Shaping a nanobody to the helical face of an isomerase

The target is an isomerase from Actinomycetes, or possibly one domain of it.

Target sequence: MPQITVQYPAALAVGFDRRGFALAAHAAASDLISSALEGFKTRFLVLDETVVGDGNPNSHMLHAIVDILPGRPEELKTRLGKLVLGLLEAHLTIPSAYSVQVTTEIRELHRYHQRVLP

Starting nanobody sequence: QVQLVESGGGLVQPGGSLRLSCAASRSLSNFAIVGWYRQAPGKERESVASHFLRFFIDYADSVKGRFTISRDNAKNTVYLQMNSLKPEDTAVYYCTTLDLKNGARSWGQGTQVTVSS

A model of the two together, with the target as the first chain:
Amino acid sequence: MPQITVQYPAALAVGFDRRGFALAAHAAASDLISSALEGFKTRFLVLDETVVGDGNPNSHMLHAIVDILPGRPEELKTRLGKLVLGLLEAHLTIPSAYSVQVTTEIRELHRYHQRVLP
Amino acid sequence: QVQLVESGGGLVQPGGSLRLSCAASRSLSNFAIVGWYRQAPGKERESVASHFLRFFIDYADSVKGRFTISRDNAKNTVYLQMNSLKPEDTAVYYCTTLDLKNGARSWGQGTQVTVSS
Repeated sequence: MPQITVQYPAALAVGFDRRGFALAAHAAASDLISSALEGFKTRFLVLDETVVGDGNPNSHMLHAIVDILPGRPEELKTRLGKLVLGLLEAHLTIPSAYSVQVTTEIRELHRYHQRVLP
Repeated sequence: QVQLVESGGGLVQPGGSLRLSCAASRSLSNFAIVGWYRQAPGKERESVASHFLRFFIDYADSVKGRFTISRDNAKNTVYLQMNSLKPEDTAVYYCTTLDLKNGARSWGQGTQVTVSS
């Protein structure tokens, strides 16, 4: 049941279509890894302050963690990481003055449990 | 709304080849996925080949080495070259797209491929 966490600096918020990214990522990843669409959950964490490299104020970062159930092949996890990275890039509009390092990491969920309520 | 029009299906003998085409009403840059699914009688629709953005192509194991997906961005067209066709490839083949902005899925009307001696 994929869990996606995107950490991004406030400086990038205006150019980041977060909802569009989440919907596209859920649908595309559902196809790629054969996981039910309704199980995908994405949250966005805006960061008050970030420091990249030597501290240049125009250097920014954005990082996504994709947590999936264990047992998928390493090649499939690599493809998922590239897919999410490409979708992040497609939903970001970056001012020409900025340099942004966009990164993804695929992790495996440990002891994952779910209940759907009411 | 995206319109997808498939063509190129037909009857072919085992070992033969067909090339399917899918003309999209919009630029292919609007899609996170362009691809082909198929549905044989009494079976669920299954993925055959998918082109994920500009990054990679994924094929069903049953068609690897025999089928090739490609695209012509200038013509807004996706192709499926099908070689070494087998009777089990008999199905209705559907072109599909996934919208880049919101993940909405679109389907063509389908084109019949029949592999029979």

The site lies mainly on two helical stretches of the target. One presents A24, A27, A28, D31 and L32, and the other R79, K82, L83, G86, L87, A90 and H91. All structures and binding outcomes here are predictions from a modelled interface, not measurements. Residues are numbered sequentially along each chain, not by an antibody scheme. Every mutation is in the nanobody, and each variant is built on and compared with the baseline, the best design up to that point.

The first variant changes F to W at position 52 in CDR2 and D to A at position 99 in CDR3. F52 packs against target L32 and L83, while D99 only grazes target A24. The calculation is indifferent, and the baseline stays. W52 keeps the leucine contacts and also reaches target A28 and D31, and A99 remains peripheral. There seems to be room for a larger ring at 52, though the added contact brings no evident gain.

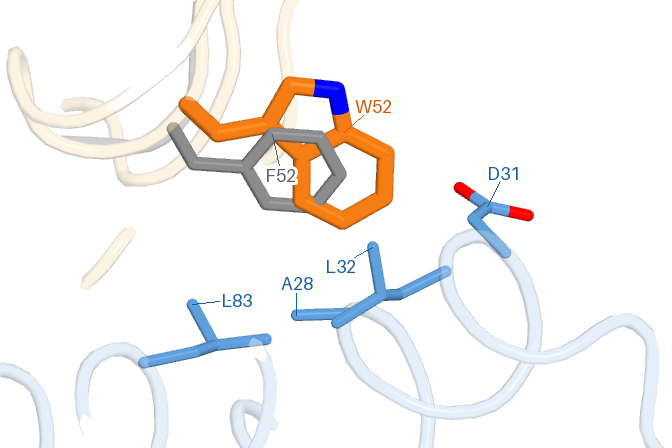
F to W at position 52 beside target A28, D31, L32 and L83, with the old side chain gray, the new one orange and target residues blue. Throughout, dashed lines are the polar contacts of just the one model drawn; the text follows the consensus of the predictions, so the two can differ.

The second variant combines D to L at position 58, L to R at 98, D to A at 99 and G to A at 103. D58 forms a salt bridge with target R79, and L98 rests on target A27 and A28. D99 and G103 lie lightly against that same helix. The modelled interaction gets much weaker, and no reliable pose emerges. Placing a charge against the alanines may be costly, but the four mutations cannot be separated.

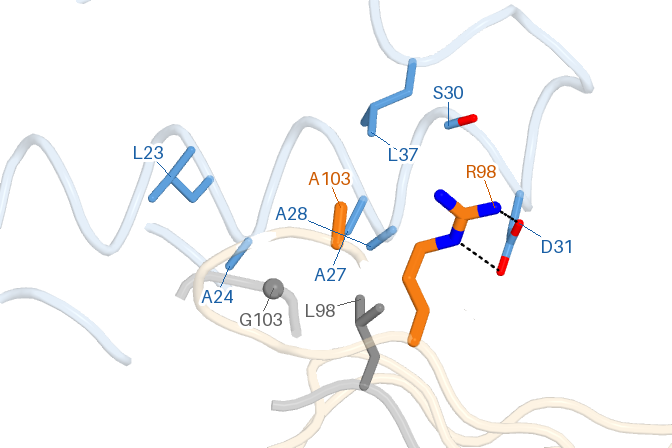
L to R at position 98 and G to A at 103, near target L23, A24, A27, A28 and D31.

Next come F to R at position 55, which lies on target G86, and G to Q at 103, which skims target L23, A24 and A27. The pair is strongly disfavored by the calculation, which cannot place the nanobody with confidence. Glutamine may crowd the helix where glycine fits, although the arginine could also be responsible.

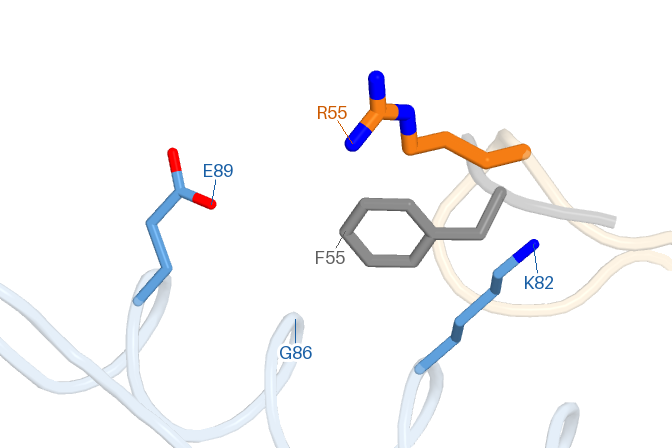
F to R at position 55, overlaid on the baseline pose near target K82, G86 and E89.

Another variant changes I to G at position 33 in CDR1 and L to P at 98. Both original residues touch target A28, with I33 also meeting D31 and L98 meeting A27. Predicted binding falls sharply and the pose is uncertain. Glycine removes a nonpolar side chain and proline constrains the backbone, so either could disturb the fit.

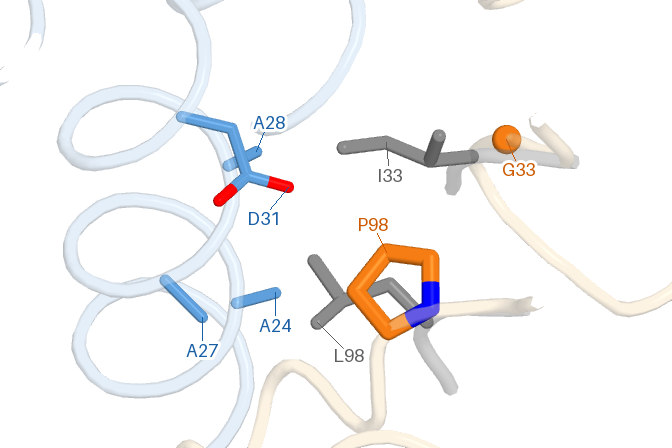
I to G at position 33 and L to P at 98, overlaid on the baseline pose near target A24, A27, A28 and D31.

The fifth variant changes F to Y at position 56, which packs on target L32 and R79, and L to Y at 98, over target A27 and A28. It is heavily disfavored by the calculation and has no dependable pose. Both mutations bring a hydroxyl into largely nonpolar packing, and the ring at 98 may also be too bulky.

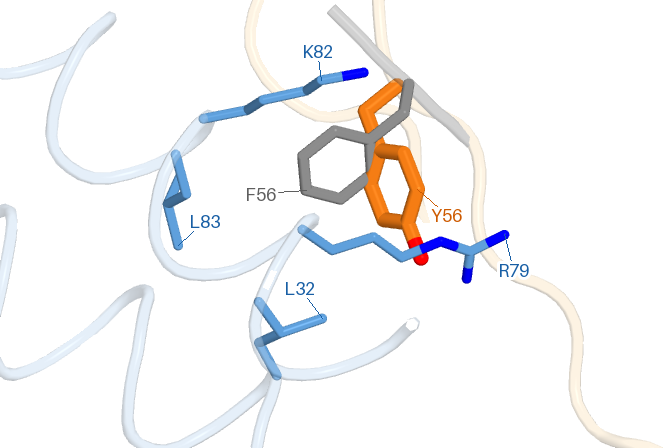
F to Y at position 56, overlaid on the baseline pose near target L32, R79, K82 and L83.

Now I to M at position 33 is paired with R to Y at 105 in CDR3. I33 touches target A28 and D31, and R105 forms a salt bridge with that same aspartate. The modelled interaction becomes far weaker. M33 only brushes D31, and Y105 makes faint contact with target A27 and D31. Loss of the charge pair is a plausible cause, though packing at 33 also thins.

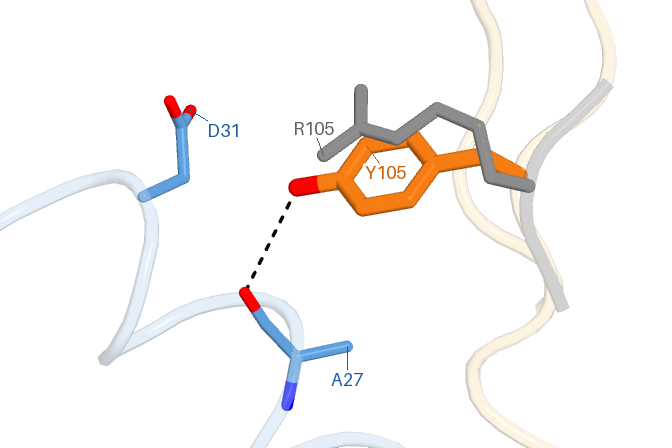
R to Y at position 105 beside target A27 and D31.

The seventh variant changes F to L at position 52, against target L32 and L83, and L to Y at 100. L100 packs on target A90 and H91, and its backbone hydrogen-bonds to H91. These mutations are strongly disfavored by the calculation, leaving the binding mode unresolved. Leucine may underfill the space at 52, or tyrosine may overfill it at 100.

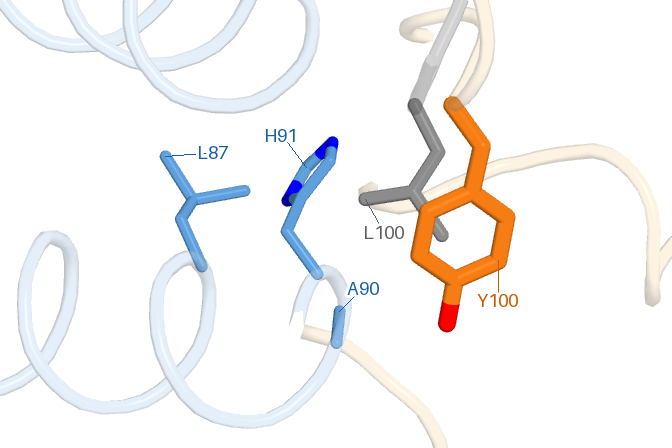
L to Y at position 100 near target L87, A90 and H91.

A related variant has F to L at position 56 and L to W at 100, replacing the residues that meet target L32 and R79, and A90 and H91, respectively. Again the modelled interaction is much weaker, without a trustworthy pose. A large ring at 100 is common to both variants and may displace the loop, but each also removes a phenylalanine.

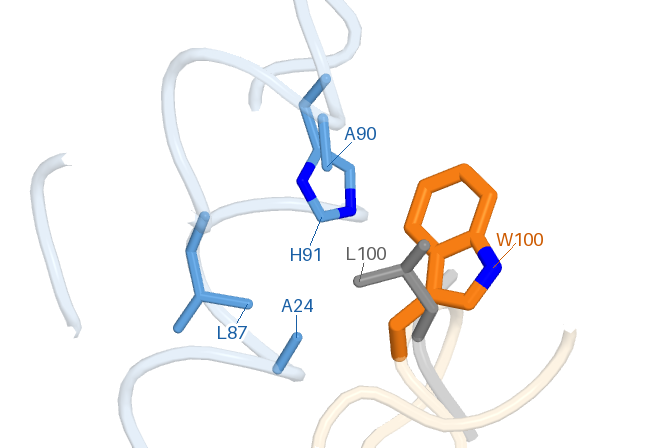
L to W at position 100 near target A24, L87, A90 and H91.

The ninth variant changes L to V at position 98, on target A27 and A28, and G to V at 103, which passes close to target L23, A24 and A27. The calculation disfavors it by a wide margin and settles on no convincing pose. Valine may be too short at 98, or too restrictive for the loop at 103.

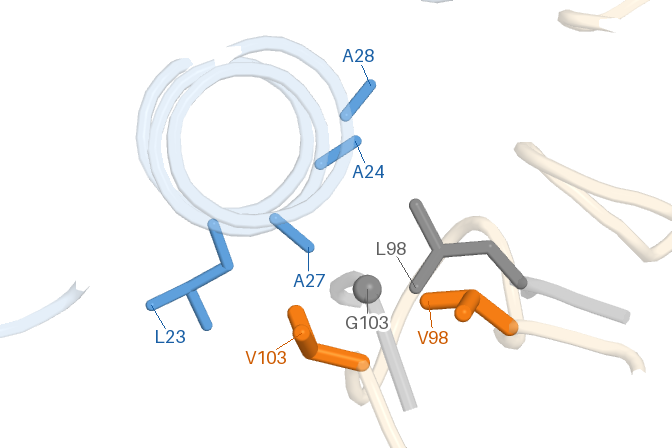
L to V at position 98 and G to V at 103, near target L23, A24, A27 and A28.

In the following variant, G to Y at position 103 accompanies R to H at 105, altering the light contact with target L23, A24 and A27 and the salt bridge to target D31. The modelled interaction gets weaker. Y103 packs on target G20, L23 and A24, and H105 hydrogen-bonds to D31, but the pose shifts. Nanobody I33 gains target L87 and S47 gains hydrogen bonds to target R79, while F55 leaves target G86 and L98 leaves target A27 and A28. The new contacts apparently do not repay those lost.

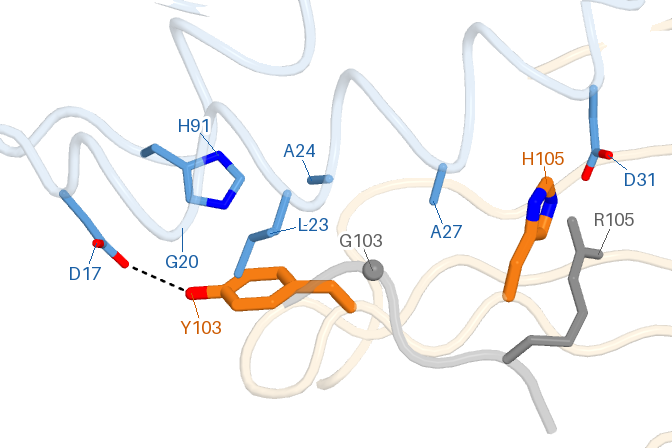
G to Y at position 103 and R to H at 105, near target G20, L23, A24, A27 and D31.

The eleventh variant revisits I to M at position 33, against target A28 and D31, with R to G at 54, which is salt-bridged to target E89. It is favored by the calculation and becomes the baseline. M33 scarcely meets D31 and G54 has no stable contact, but nanobody F52 now packs on target A28 and D58 on target L32. Glycine may let CDR2 settle more closely. Since methionine at 33 is acceptable here, suspicion for the earlier loss falls mainly on tyrosine at 105.

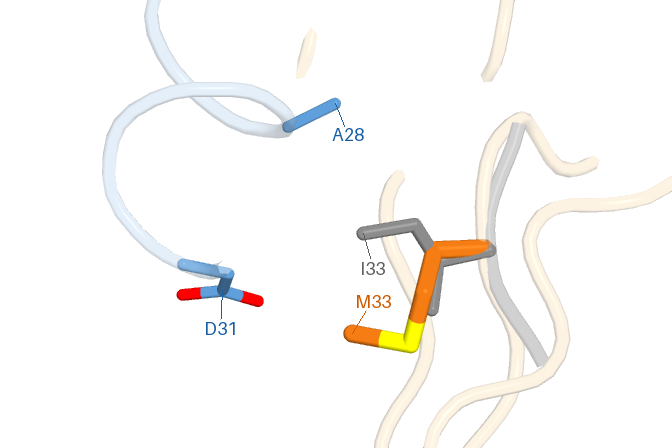
I to M at position 33 beside target A28 and D31.

On this baseline come F to D at position 55 and I to D at 57. F55 here packs on target L83, G86 and L87, while I57 just reaches target R79. The modelled interaction gets stronger, and both mutations are carried forward. D55 makes no lasting contact, and D57 gains a backbone hydrogen bond to R79. Negative charge may suit the neighborhood of target R79 and K82, but the contacts do not explain why the lost packing is tolerated.

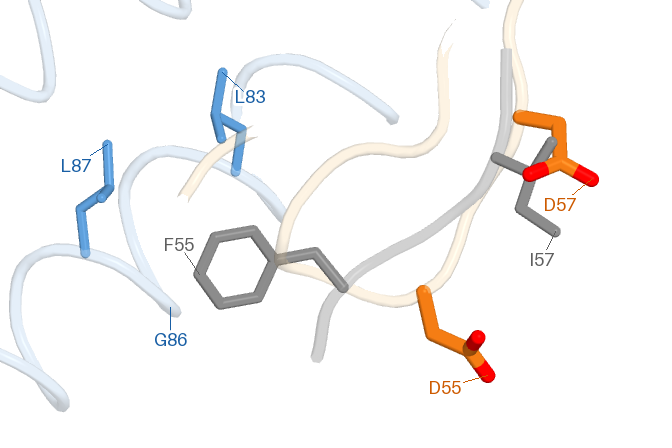
F to D at position 55 and I to D at 57, with target L83, G86 and L87.

The next variant changes G to P at position 54, F to N at 56, D to Y at 58 and N to H at 102. F56 packs among target L32, R79, K82 and L83, and D58 touches L32 and pairs with R79. G54 lies lightly against target K82, and N102 against target G20, L23 and A24. The set is disfavored by the calculation. P54 packs on K82 and H102 on L23, but N56 retains only R79, hydrogen-bonding to its backbone, and Y58 hardly touches it. Losing the broad packing at 56 is a likely cost, perhaps compounded at 58.

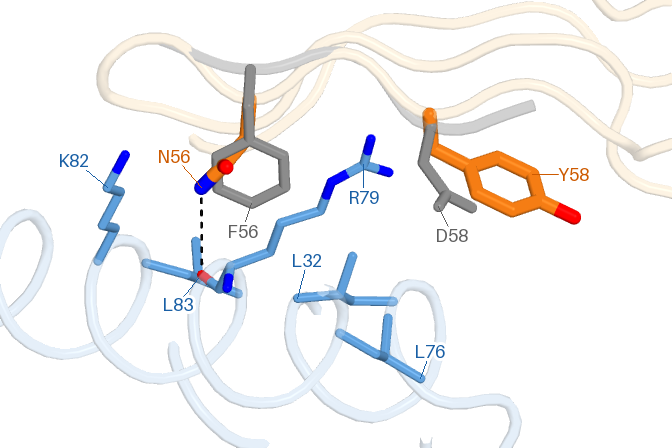
F to N at position 56 and D to Y at 58, near target L32, R79, K82 and L83.

Another set comprises F to Y at position 52, L to I at 53, D to T at 58 and L to I at 98. F52 packs on target D31, L32 and L83, and L53 on G86 and L87. D58 meets target L32 and R79, and L98 meets A27 and A28. This combination is favored by the calculation and becomes the baseline. Y52 keeps its packing and adds a hydrogen bond to D31. I53 retains the contacts of leucine, T58 packs on R79 without a salt bridge, and I98 rests on A27 and D31. Nanobody L100 gains packing on target H91, while D57 and K101 lose backbone hydrogen bonds to target R79 and H91, respectively. The tyrosine hydroxyl is an attractive explanation, but its effect is not isolated.

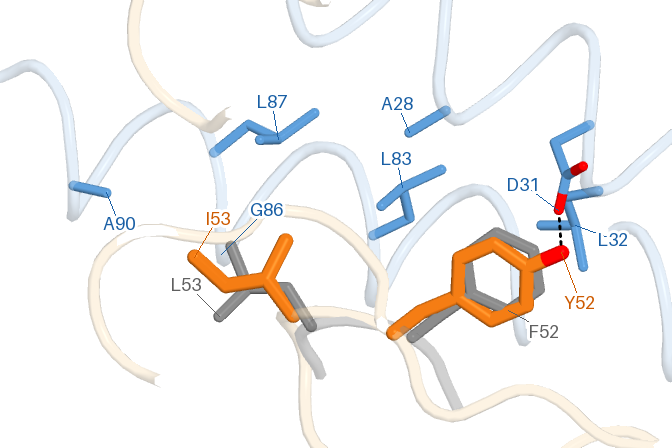
F to Y at position 52 and L to I at 53, near target D31, L32, L83, G86 and L87.

A further variant changes D to S at position 57 and T to N at 58. D57 grazes target R79 and T58 packs against it. The modelled interaction is essentially unchanged, so the baseline is retained. S57 stays marginal, while N58 packs on target L32 and hydrogen-bonds to R79. This edge seems to accept several small polar side chains.

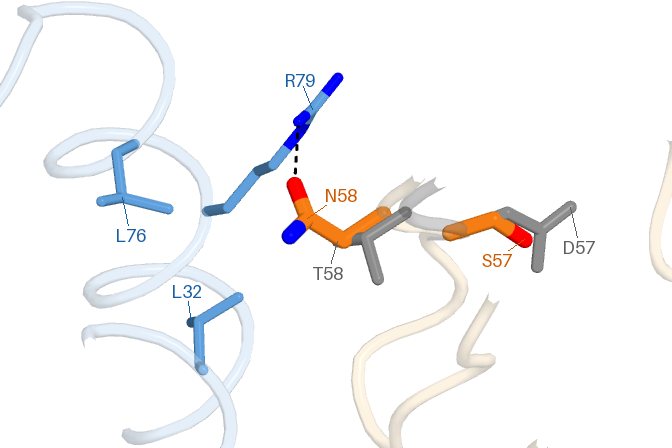
D to S at position 57 and T to N at 58, near target L32, L76 and R79.

The sixteenth variant combines M to L at position 33, S to A at 50, Y to A at 52 and G to L at 54. M33 and S50 brush target D31, and G54 brushes target K82 and G86. Y52 hydrogen-bonds to D31 and packs on it and on target L32 and L83. The modelled interaction gets far weaker. A52 retains only a trace of contact with L83, A50 has no steady partner, and nanobody I98 loses D31. L33 gains target A28, and L54 packs on target K82, L85 and G86. These and other scattered gains probably cannot replace the ring at 52.

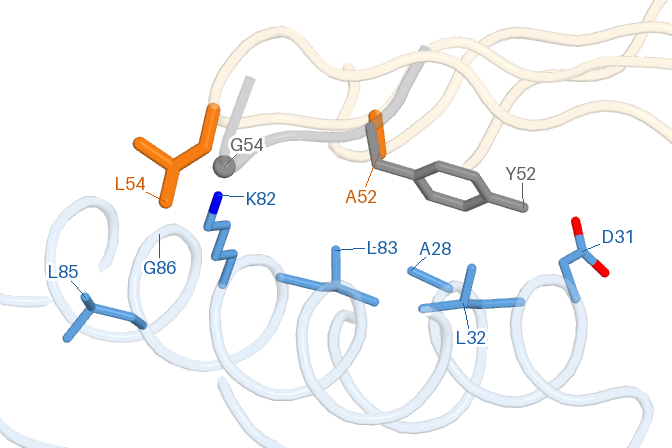
Y to A at position 52 and G to L at 54, near target D31, L32, K82, L83, L85 and G86.

The best design is therefore the fourteenth variant, which carries M33, Y52, I53, G54, D55, D57, T58 and I98. It is strongly favored over the starting nanobody by the calculation, and its interface is predicted with confidence.

Final nanobody sequence: QVQLVESGGGLVQPGGSLRLSCAASRSLSNFAMVGWYRQAPGKERESVASHYIGDFDTYADSVKGRFTISRDNAKNTVYLQMNSLKPEDTAVYYCTTIDLKNGARSWGQGTQVTVSS

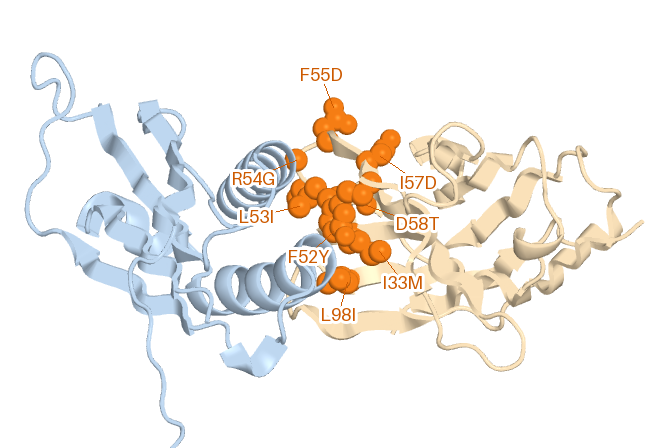
The final complex, with the target pale blue, the nanobody pale orange and side chains that differ from the start as orange spheres.

For this target, the predictions favor an aromatic residue at nanobody position 52 and phenylalanine at 56, both packing on target L32 and L83. They favor leucine or isoleucine at 53, over target G86 and L87, and at 98, over target A27, with leucine at 100 against target A90 and H91. Target D31 is the polar focus, forming a salt bridge with nanobody R105 and hydrogen bonds with Y52 and framework Y37. Small polar residues suit 57 and 58 near target R79, and the starting salt bridges from 54 and 58 appear dispensable. The predictions discourage shrinking 52, replacing F56 or R105, placing large rings at 98 or 100, and adding a side chain at G103, although each warning rests on mutations made in combination.